Client: The target is a phage gp6-like head-tail connector protein from Eubacteriales: MLLNKIKLSLRVDDTDLDEDIQDAIDAAVADLQLSGIIKSKIVDTDPLIVRAIKTFCKAEFSSDDKEANRYRECYDMLKTHLSLSTDYNTEVVTP

My starting nanobody is: DVQLVESGGGLVQPGGSLRLSCAASESFFRGRPMAWYRQGPGEQRELVAVIFSTGYTKYADSVKGRFTISRDNAKNMVYLLMSNLRPEDTAVYYCNRRNQDPWGQGTQVTVSS

The two are predicted to dock like this:
């Protein structure tokens, strides 16, 4: 479950922020789709997708504004990379 | 220390509209999700709406279809357009980034016939 992976990365071990974290995950997924990444490719079994969503959430929840800006820049670079890859922006027909 | 200024509240009749504004410092606002919360008499503060820096929005079920959150990243401003107001919307409304201190003074919205 992606929520639990994100919570682990943020070092959150209770449920107090679950809704806030899920909202951030949903926002990241929406942003990736807007960049041109095909919805079927936005899956929690893909480590690059998980890394992108994790980085987005780290930017949103960081208490240090400079650290948050660095995570945002990292997210933007990864999003751009994924959005330009045919592995992510084109449906693959598998026999 | 307060880095947020909410404004635009007032007394309005049921069915009326108000537009709330929130001014924040750039360092508080930049790149962060911003939200409106409200607190009625004797109640805990509750989330009303959130808007992410990307423009993605989410609303509490009680306000969906009636309230619209928006942001101006260049001016570090967040807005809440409230339509079809009901007496249960009466509260002090606060703007903040998600789950963060400090809080501003808020702006009072009173919906009464």
């Amino acid at each position: 479950m992606l929520l639990n992976k994100i919570k682990l990365s943020l070092r959150v071990d209770d449920t107090d922020l679950d809704e806030d974290i899920q909202d951030a995950i949903d926002a990241a997924v929406a942003d990736l789709q807007l960049s041109g990444i095909i919805k079927s490719k936005i899956v929690d079994t893909d480590p690059l997708i998980v890394r992108a969503i994790k980085t987005f959430c780290k930017a949103e929840f960081s208490s240090d504004d400079k650290e948050a800006n660095r995570y945002r820049e990292c997210y933007d670079m990864l999003k751009t990379h994924l959005s330009l890859s045919t592995d992510y922006n084109t449906e693959v027909v598998t026999p | 220390d307060v880095q947020l200024v909410e404004s635009g509240g007032g007394l309005v009749q049921p069915g009326g509209s108000l537009r709330l504004s929130c001014a924040a410092s750039e360092s508080f606002f930049r790149g962060r999700p911003m939200a409106w919360y409200r607190q009625g008499p004797g109640e805990q503060r509750e989330l009303v709406a959130v808007i992410f820096s990307t423009g993605y929005t989410k609303y509490a079920d009680s306000v969906k279809g009636r309230f619209t959150i928006s942001r101006d990243n260049a001016k570090n401003m967040v807005y809440l357009l409230m339509s079809n107001l009901r007496p249960e919307d009466t509260a002090v409304y606060y703007c903040n980034r998600r789950n963060q201190d400090p809080w501003g003074q808020g702006t009072q919205v009173t919906v009464s016939s």

How does it sit?

Consultant: All structures and binding outcomes here are computed, not measured. Numbering runs sequentially along each chain, with no antibody scheme.

The nanobody lies against an acidic, helical surface. In CDR1, Arg32 forms a salt bridge with target Asp65, and Pro33 rests on Glu60. In CDR2, Phe52, Thr54 and Tyr56 cover a patch that includes target Ala27 and Phe56, while Lys58 pairs with Asp23. In CDR3, Arg97 pairs with target Asp65, Arg98 pairs with Asp20 and Asp23, and Asn99 hydrogen-bonds to Asp20.

Client: What happens if we change the nanobody's Ser53 to Arg?

Consultant: It ranks far worse. Ser53 only grazes target Glu60 and Arg72, and the mutant has no reliable pose. A long, positive side chain may be unwelcome beside Arg72.

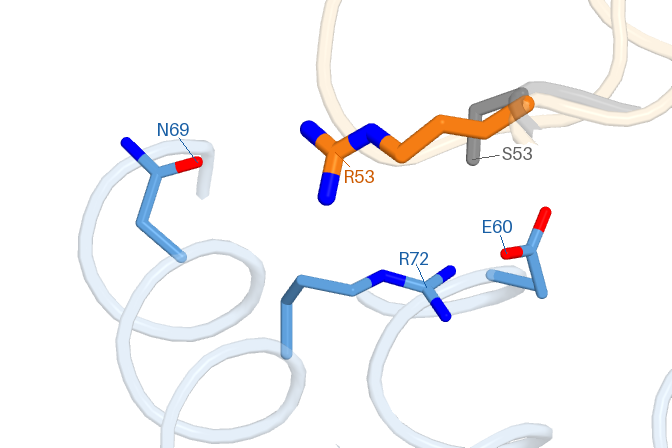
Ser53 to Arg, overlaid on the earlier pose near Glu60 and Arg72, with the old side chain gray, the new orange and target residues blue. In every panel, a dashed line is a polar contact in that particular model; the text follows the consensus of the predictions, so the two can differ.

Client: How about Gly31 to Lys, Pro33 to Gln and Asn99 to Leu?

Consultant: Together they are predicted to be neutral. Lys31 reaches target Asn69 and Arg72, which glycine hardly engaged, and Gln33 adds hydrogen bonds to Glu60. Leu99 trades the Asp20 hydrogen bond for contact with target Leu17 and Phe61. Gains and losses may cancel, and we keep the starting design.

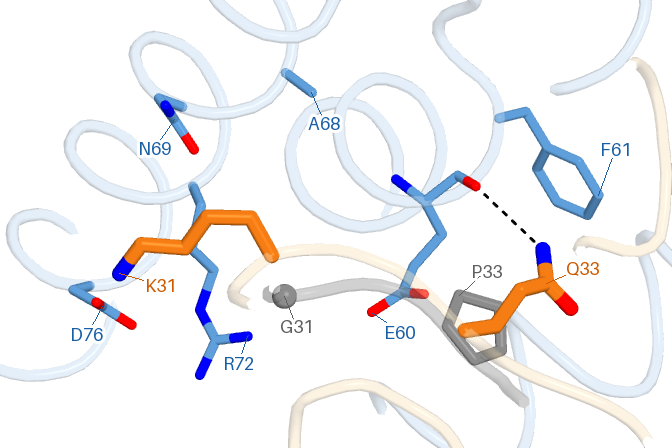
Gly31 to Lys and Pro33 to Gln, near target Glu60, Phe61, Asn69 and Arg72.

Client: Gly31 to Met with Arg32 to Asn?

Consultant: That mutant is expected to be a weaker binder. Its placement is uncertain, but asparagine lacks the charge that paired Arg32 with target Asp65, a plausible cost.

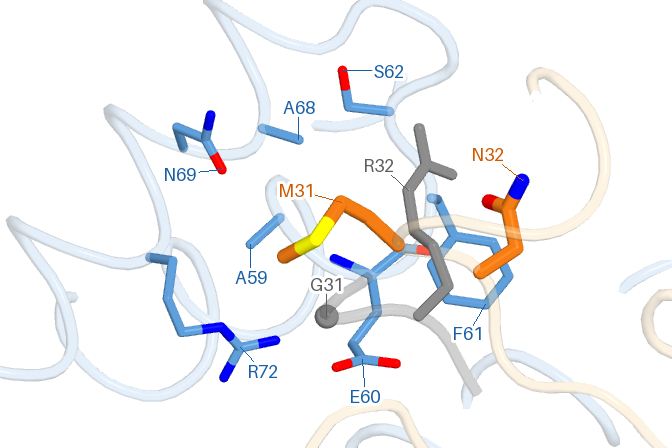
Arg32 to Asn and Gly31 to Met, near target Ser62, Asn69 and Arg72.

Client: And Arg98 to Lys alone?

Consultant: It ranks worse. Lysine keeps the salt bridges to target Asp20 and Asp23 but lies less snugly against Asp20. Arginine's broad, flat tip may fit better in this setting.

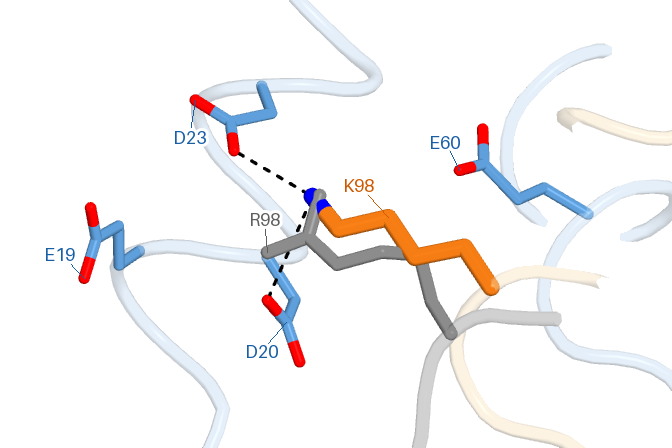
Arg98 to Lys, near target Asp20 and Asp23.

Client: What about Gly31 to Ala and Tyr56 to Ile?

Consultant: The pair is predicted to be deleterious, and no dependable pose emerges. Tyr56 lay across target Asp26, Ala27 and Ala30. Isoleucine may cover that stretch poorly, though the two changes cannot be separated.

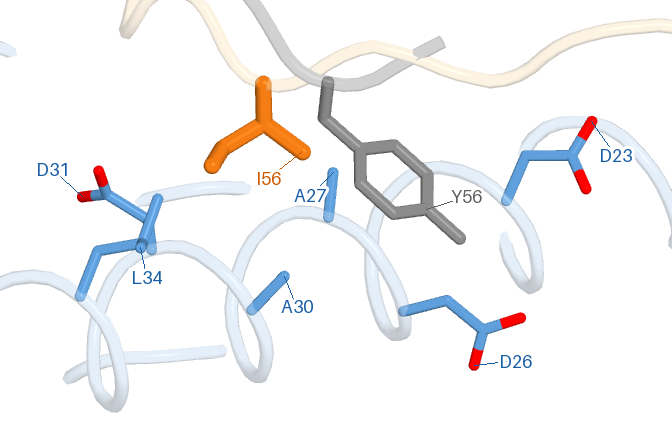
Tyr56 to Ile, near target Asp26, Ala27 and Ala30.

Client: Gly31 to Lys, Pro33 to His and Phe52 to Ser?

Consultant: This mutant is predicted to bind more weakly, and its position on the target is unclear. Phe52 spanned target Asp23, Ala24, Ala27, Phe56 and Glu60, so a small serine could leave a gap.

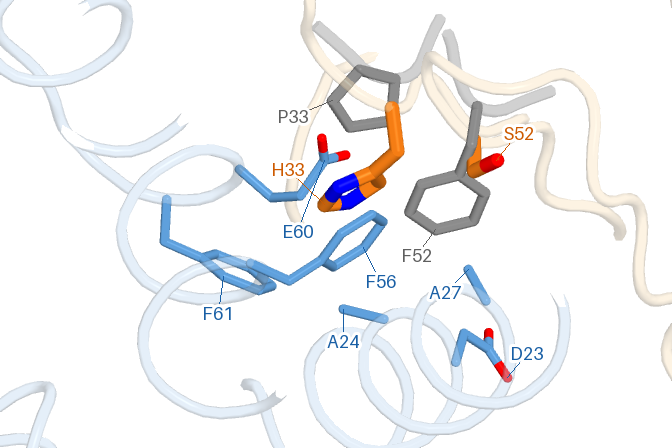
Phe52 to Ser and Pro33 to His, near target Ala24, Ala27, Phe56 and Glu60.

Client: Suppose we change Phe52 to Arg and Arg98 to Ile.

Consultant: That also ranks worse than the start. Arg52 gains a salt bridge to target Glu60 but gives up Ala27 and Phe56, while Ile98 loses the bridges to Asp20 and Asp23. The new pairing apparently cannot repay those losses.

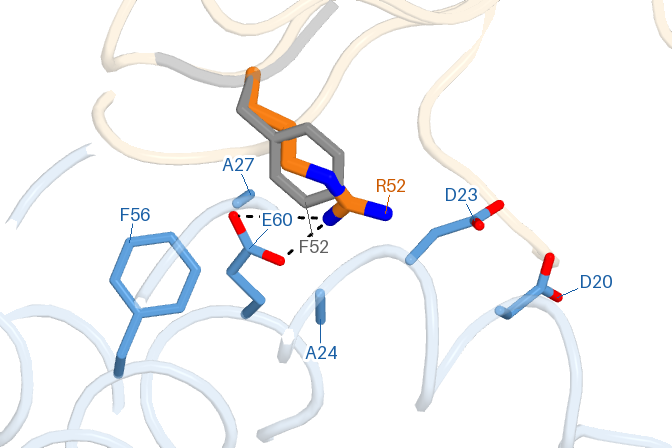
Phe52 to Arg, near target Ala27, Phe56 and Glu60.

Client: Thr54 to Val with Asp101 to Arg?

Consultant: These are predicted to be beneficial, and the mutant becomes the best design so far. Val54 touches target Asp31 and Phe56 as threonine did, but a methyl in place of the hydroxyl may suit the aromatic ring. Position 101 makes no lasting contact before or after, though positive charge could favor an acidic target. Either change might be responsible.

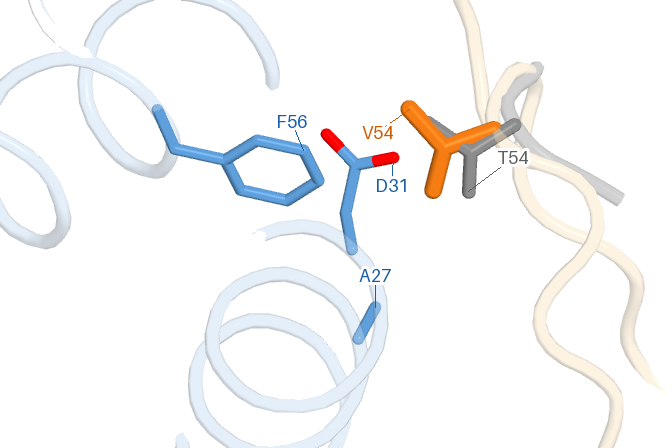
Thr54 to Val, near target Ala27, Asp31 and Phe56.

Client: From there, Val54 to Arg and Tyr56 to Asn?

Consultant: A much weaker binder is expected, with no trustworthy pose. Both changes put polar groups where the nanobody covered target Phe56, Ala27 and Ala30, probably spoiling that greasy contact.

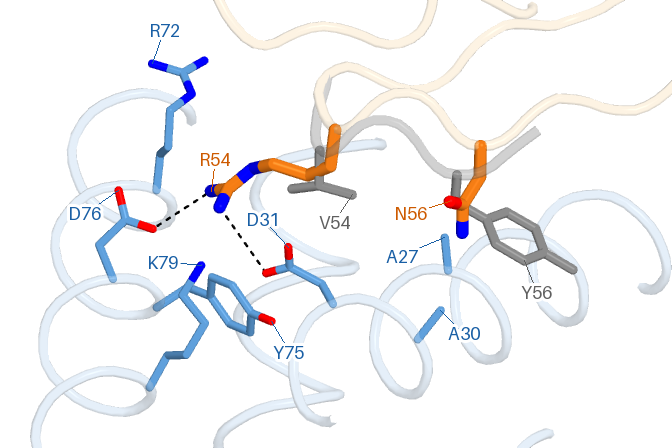
Val54 to Arg and Tyr56 to Asn, near target Ala27, Ala30 and Asp31.

Client: What does Phe28 to Tyr do?

Consultant: It ranks worse than the best design so far. Neither ring stays in contact with the target. The nanobody's Asn99 loses its hydrogen bond to target Asp20, but the contacts do not explain why.

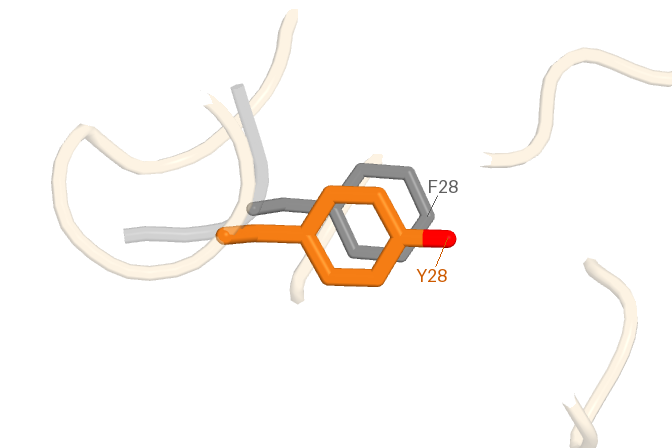
Phe28 to Tyr, with no target residue close enough to draw.

Client: Gly31 to Leu, Phe52 to His and Arg98 to Lys?

Consultant: This combination is predicted to bind more tightly, so we carry all three forward. Gly31 offered a backbone hydrogen bond to target Arg72, whereas Leu31 nestles against Ala68, Asn69 and Arg72. The nanobody's Phe28 and Arg30 now reach Asn69 too. His52 leaves target Phe56 but keeps a ring over Ala27 and hydrogen-bonds to Glu60. Lys98 bridges only to Asp20. Since that change ranked worse alone, the gain probably comes from the others.

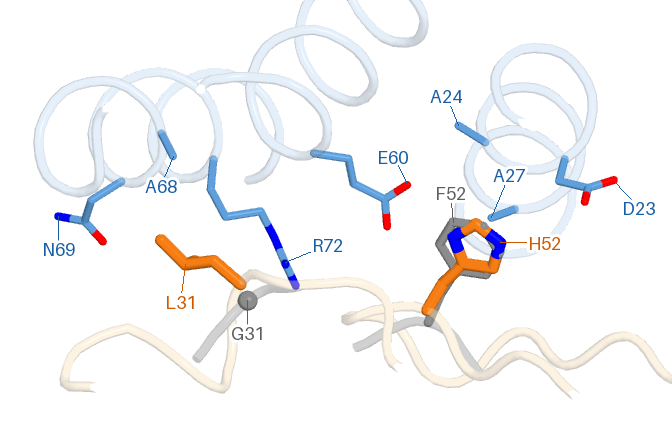
Phe52 to His and Gly31 to Leu, near target Ala27, Glu60, Asn69 and Arg72.

Client: And Pro33 to Val on that design?

Consultant: It ranks better and is now the best design so far. Valine rests on target Glu60 just as proline did, and a few neighboring contacts disappear, so the contacts give no clear reason. Replacing the rigid proline may let the loop relax.

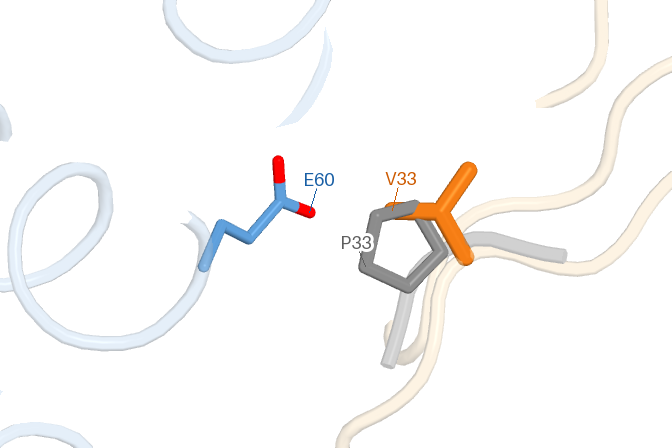
Pro33 to Val, beside target Glu60.

Client: Arg30 to Lys?

Consultant: The predicted effect is neutral, so Arg30 stays. Lysine loses the hydrogen bond to target Asn69, and the nanobody's Phe28 slips off the target, while Arg32 regains a hydrogen bond to the backbone of target Ser62. The Asn69 bond seems dispensable.

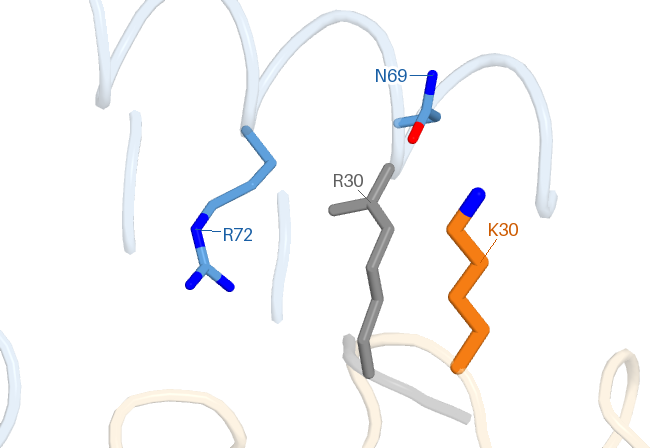
Arg30 to Lys, near target Asn69 and Arg72.

Client: Phe28 to Leu, Ser53 to Leu and Asn99 to Asp?

Consultant: The set is predicted to be strongly deleterious. Leu28 loses the ring's contact with target Asp65 and Asn69. Leu53 lies against Glu60 and Arg72 but lacks serine's hydrogen bond to Arg72. Asp99 puts a negative charge beside target Asp20, likely turning a hydrogen bond into repulsion. Any of these could contribute.

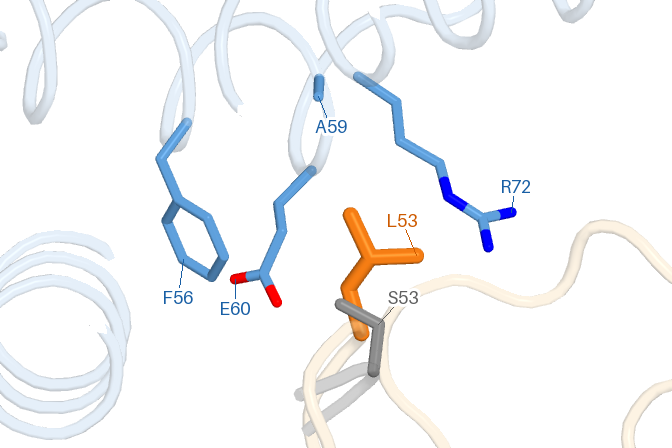
Ser53 to Leu, near target Glu60 and Arg72.

Client: What about Leu31 to Gln with Arg32 to Ser?

Consultant: Weaker binding is predicted. Gln31 still touches target Ala68 and Arg72 and adds hydrogen bonds to Asn69 and Arg72, but Ser32 no longer reaches the target. Losing the Asp65 salt bridge may outweigh the new bonds.

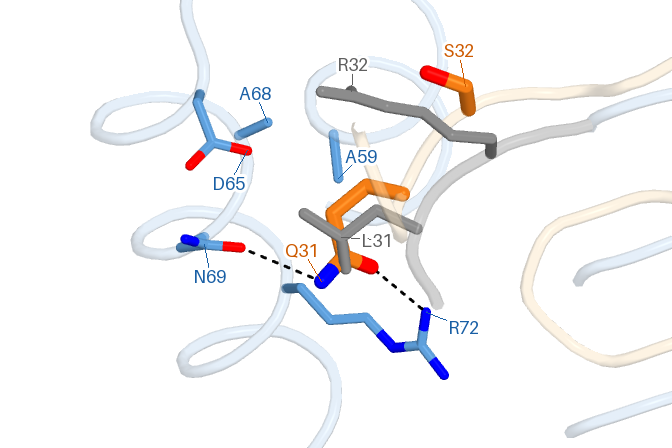
Leu31 to Gln and Arg32 to Ser, near target Asp65, Asn69 and Arg72.

Client: Val33 to Lys and His52 to Lys?

Consultant: That mutant ranks far worse and cannot be placed with confidence. Both original residues met target Glu60. Despite their complementary charge, two long lysines may crowd each other there, and the ring over Ala27 is gone.

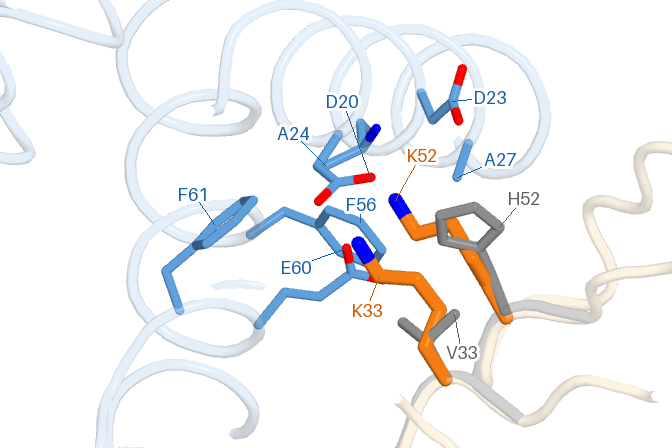
His52 to Lys and Val33 to Lys, overlaid on the earlier pose near target Asp23, Ala27 and Glu60.

Client: And Arg32 to Gly?

Consultant: It is expected to be a far weaker binder. The salt bridge to target Asp65 vanishes, and glycine merely brushes Glu60. This single change supports a major role for the arginine, although glycine may also loosen the loop.

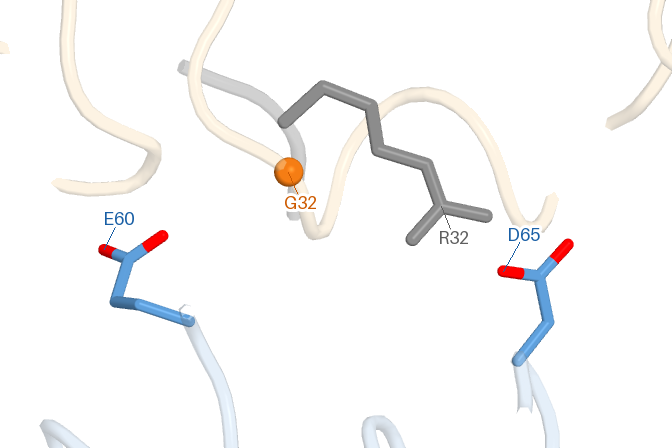
Arg32 to Gly, near target Glu60 and Asp65.

Client: Which design comes out best overall?

Consultant: The one carrying Gly31 to Leu, Pro33 to Val, Phe52 to His, Thr54 to Val, Arg98 to Lys and Asp101 to Arg. It ranks far better than the start, with a confidently predicted interface.

Its sequence is: DVQLVESGGGLVQPGGSLRLSCAASESFFRLRVMAWYRQGPGEQRELVAVIHSVGYTKYADSVKGRFTISRDNAKNMVYLLMSNLRPEDTAVYYCNRKNQRPWGQGTQVTVSS

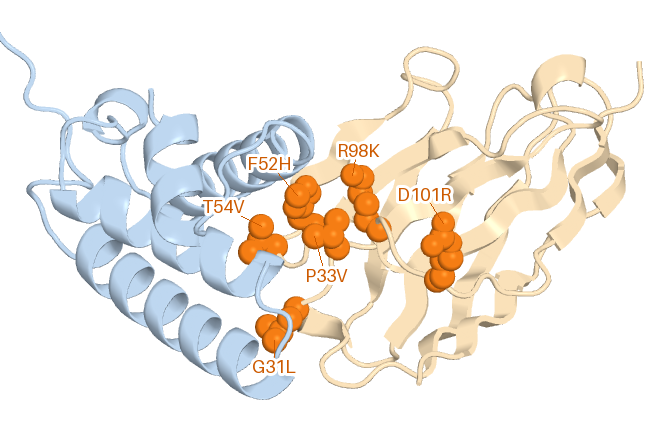
The final complex, with the target pale blue, the nanobody pale orange and side chains that differ from the start as orange spheres.

Client: So what does this target want from a binder?

Consultant: The predictions favor well-placed positive charges around a compact, largely nonpolar center. On the nanobody, that means Arg32 for target Asp65, a basic residue at 98 for Asp20, and Lys58, which was never varied, for Asp23. In the center, they favor a ring at 52, with histidine able to bond to target Glu60, alongside Val33, a small Ser53, Val54 against target Phe56 and Tyr56 across the alanines. Leu31 and Phe28 extend the contact toward target Asn69, though several of these preferences rest on combined changes.

They argue against removing Arg32, putting bulk at 53, replacing the rings at 52 and 56, or placing an acid beside target Asp20. Even on this acidic surface, positive charge is not enough: every mutant with arginine or lysine at 52, 53 or 54 ranks worse.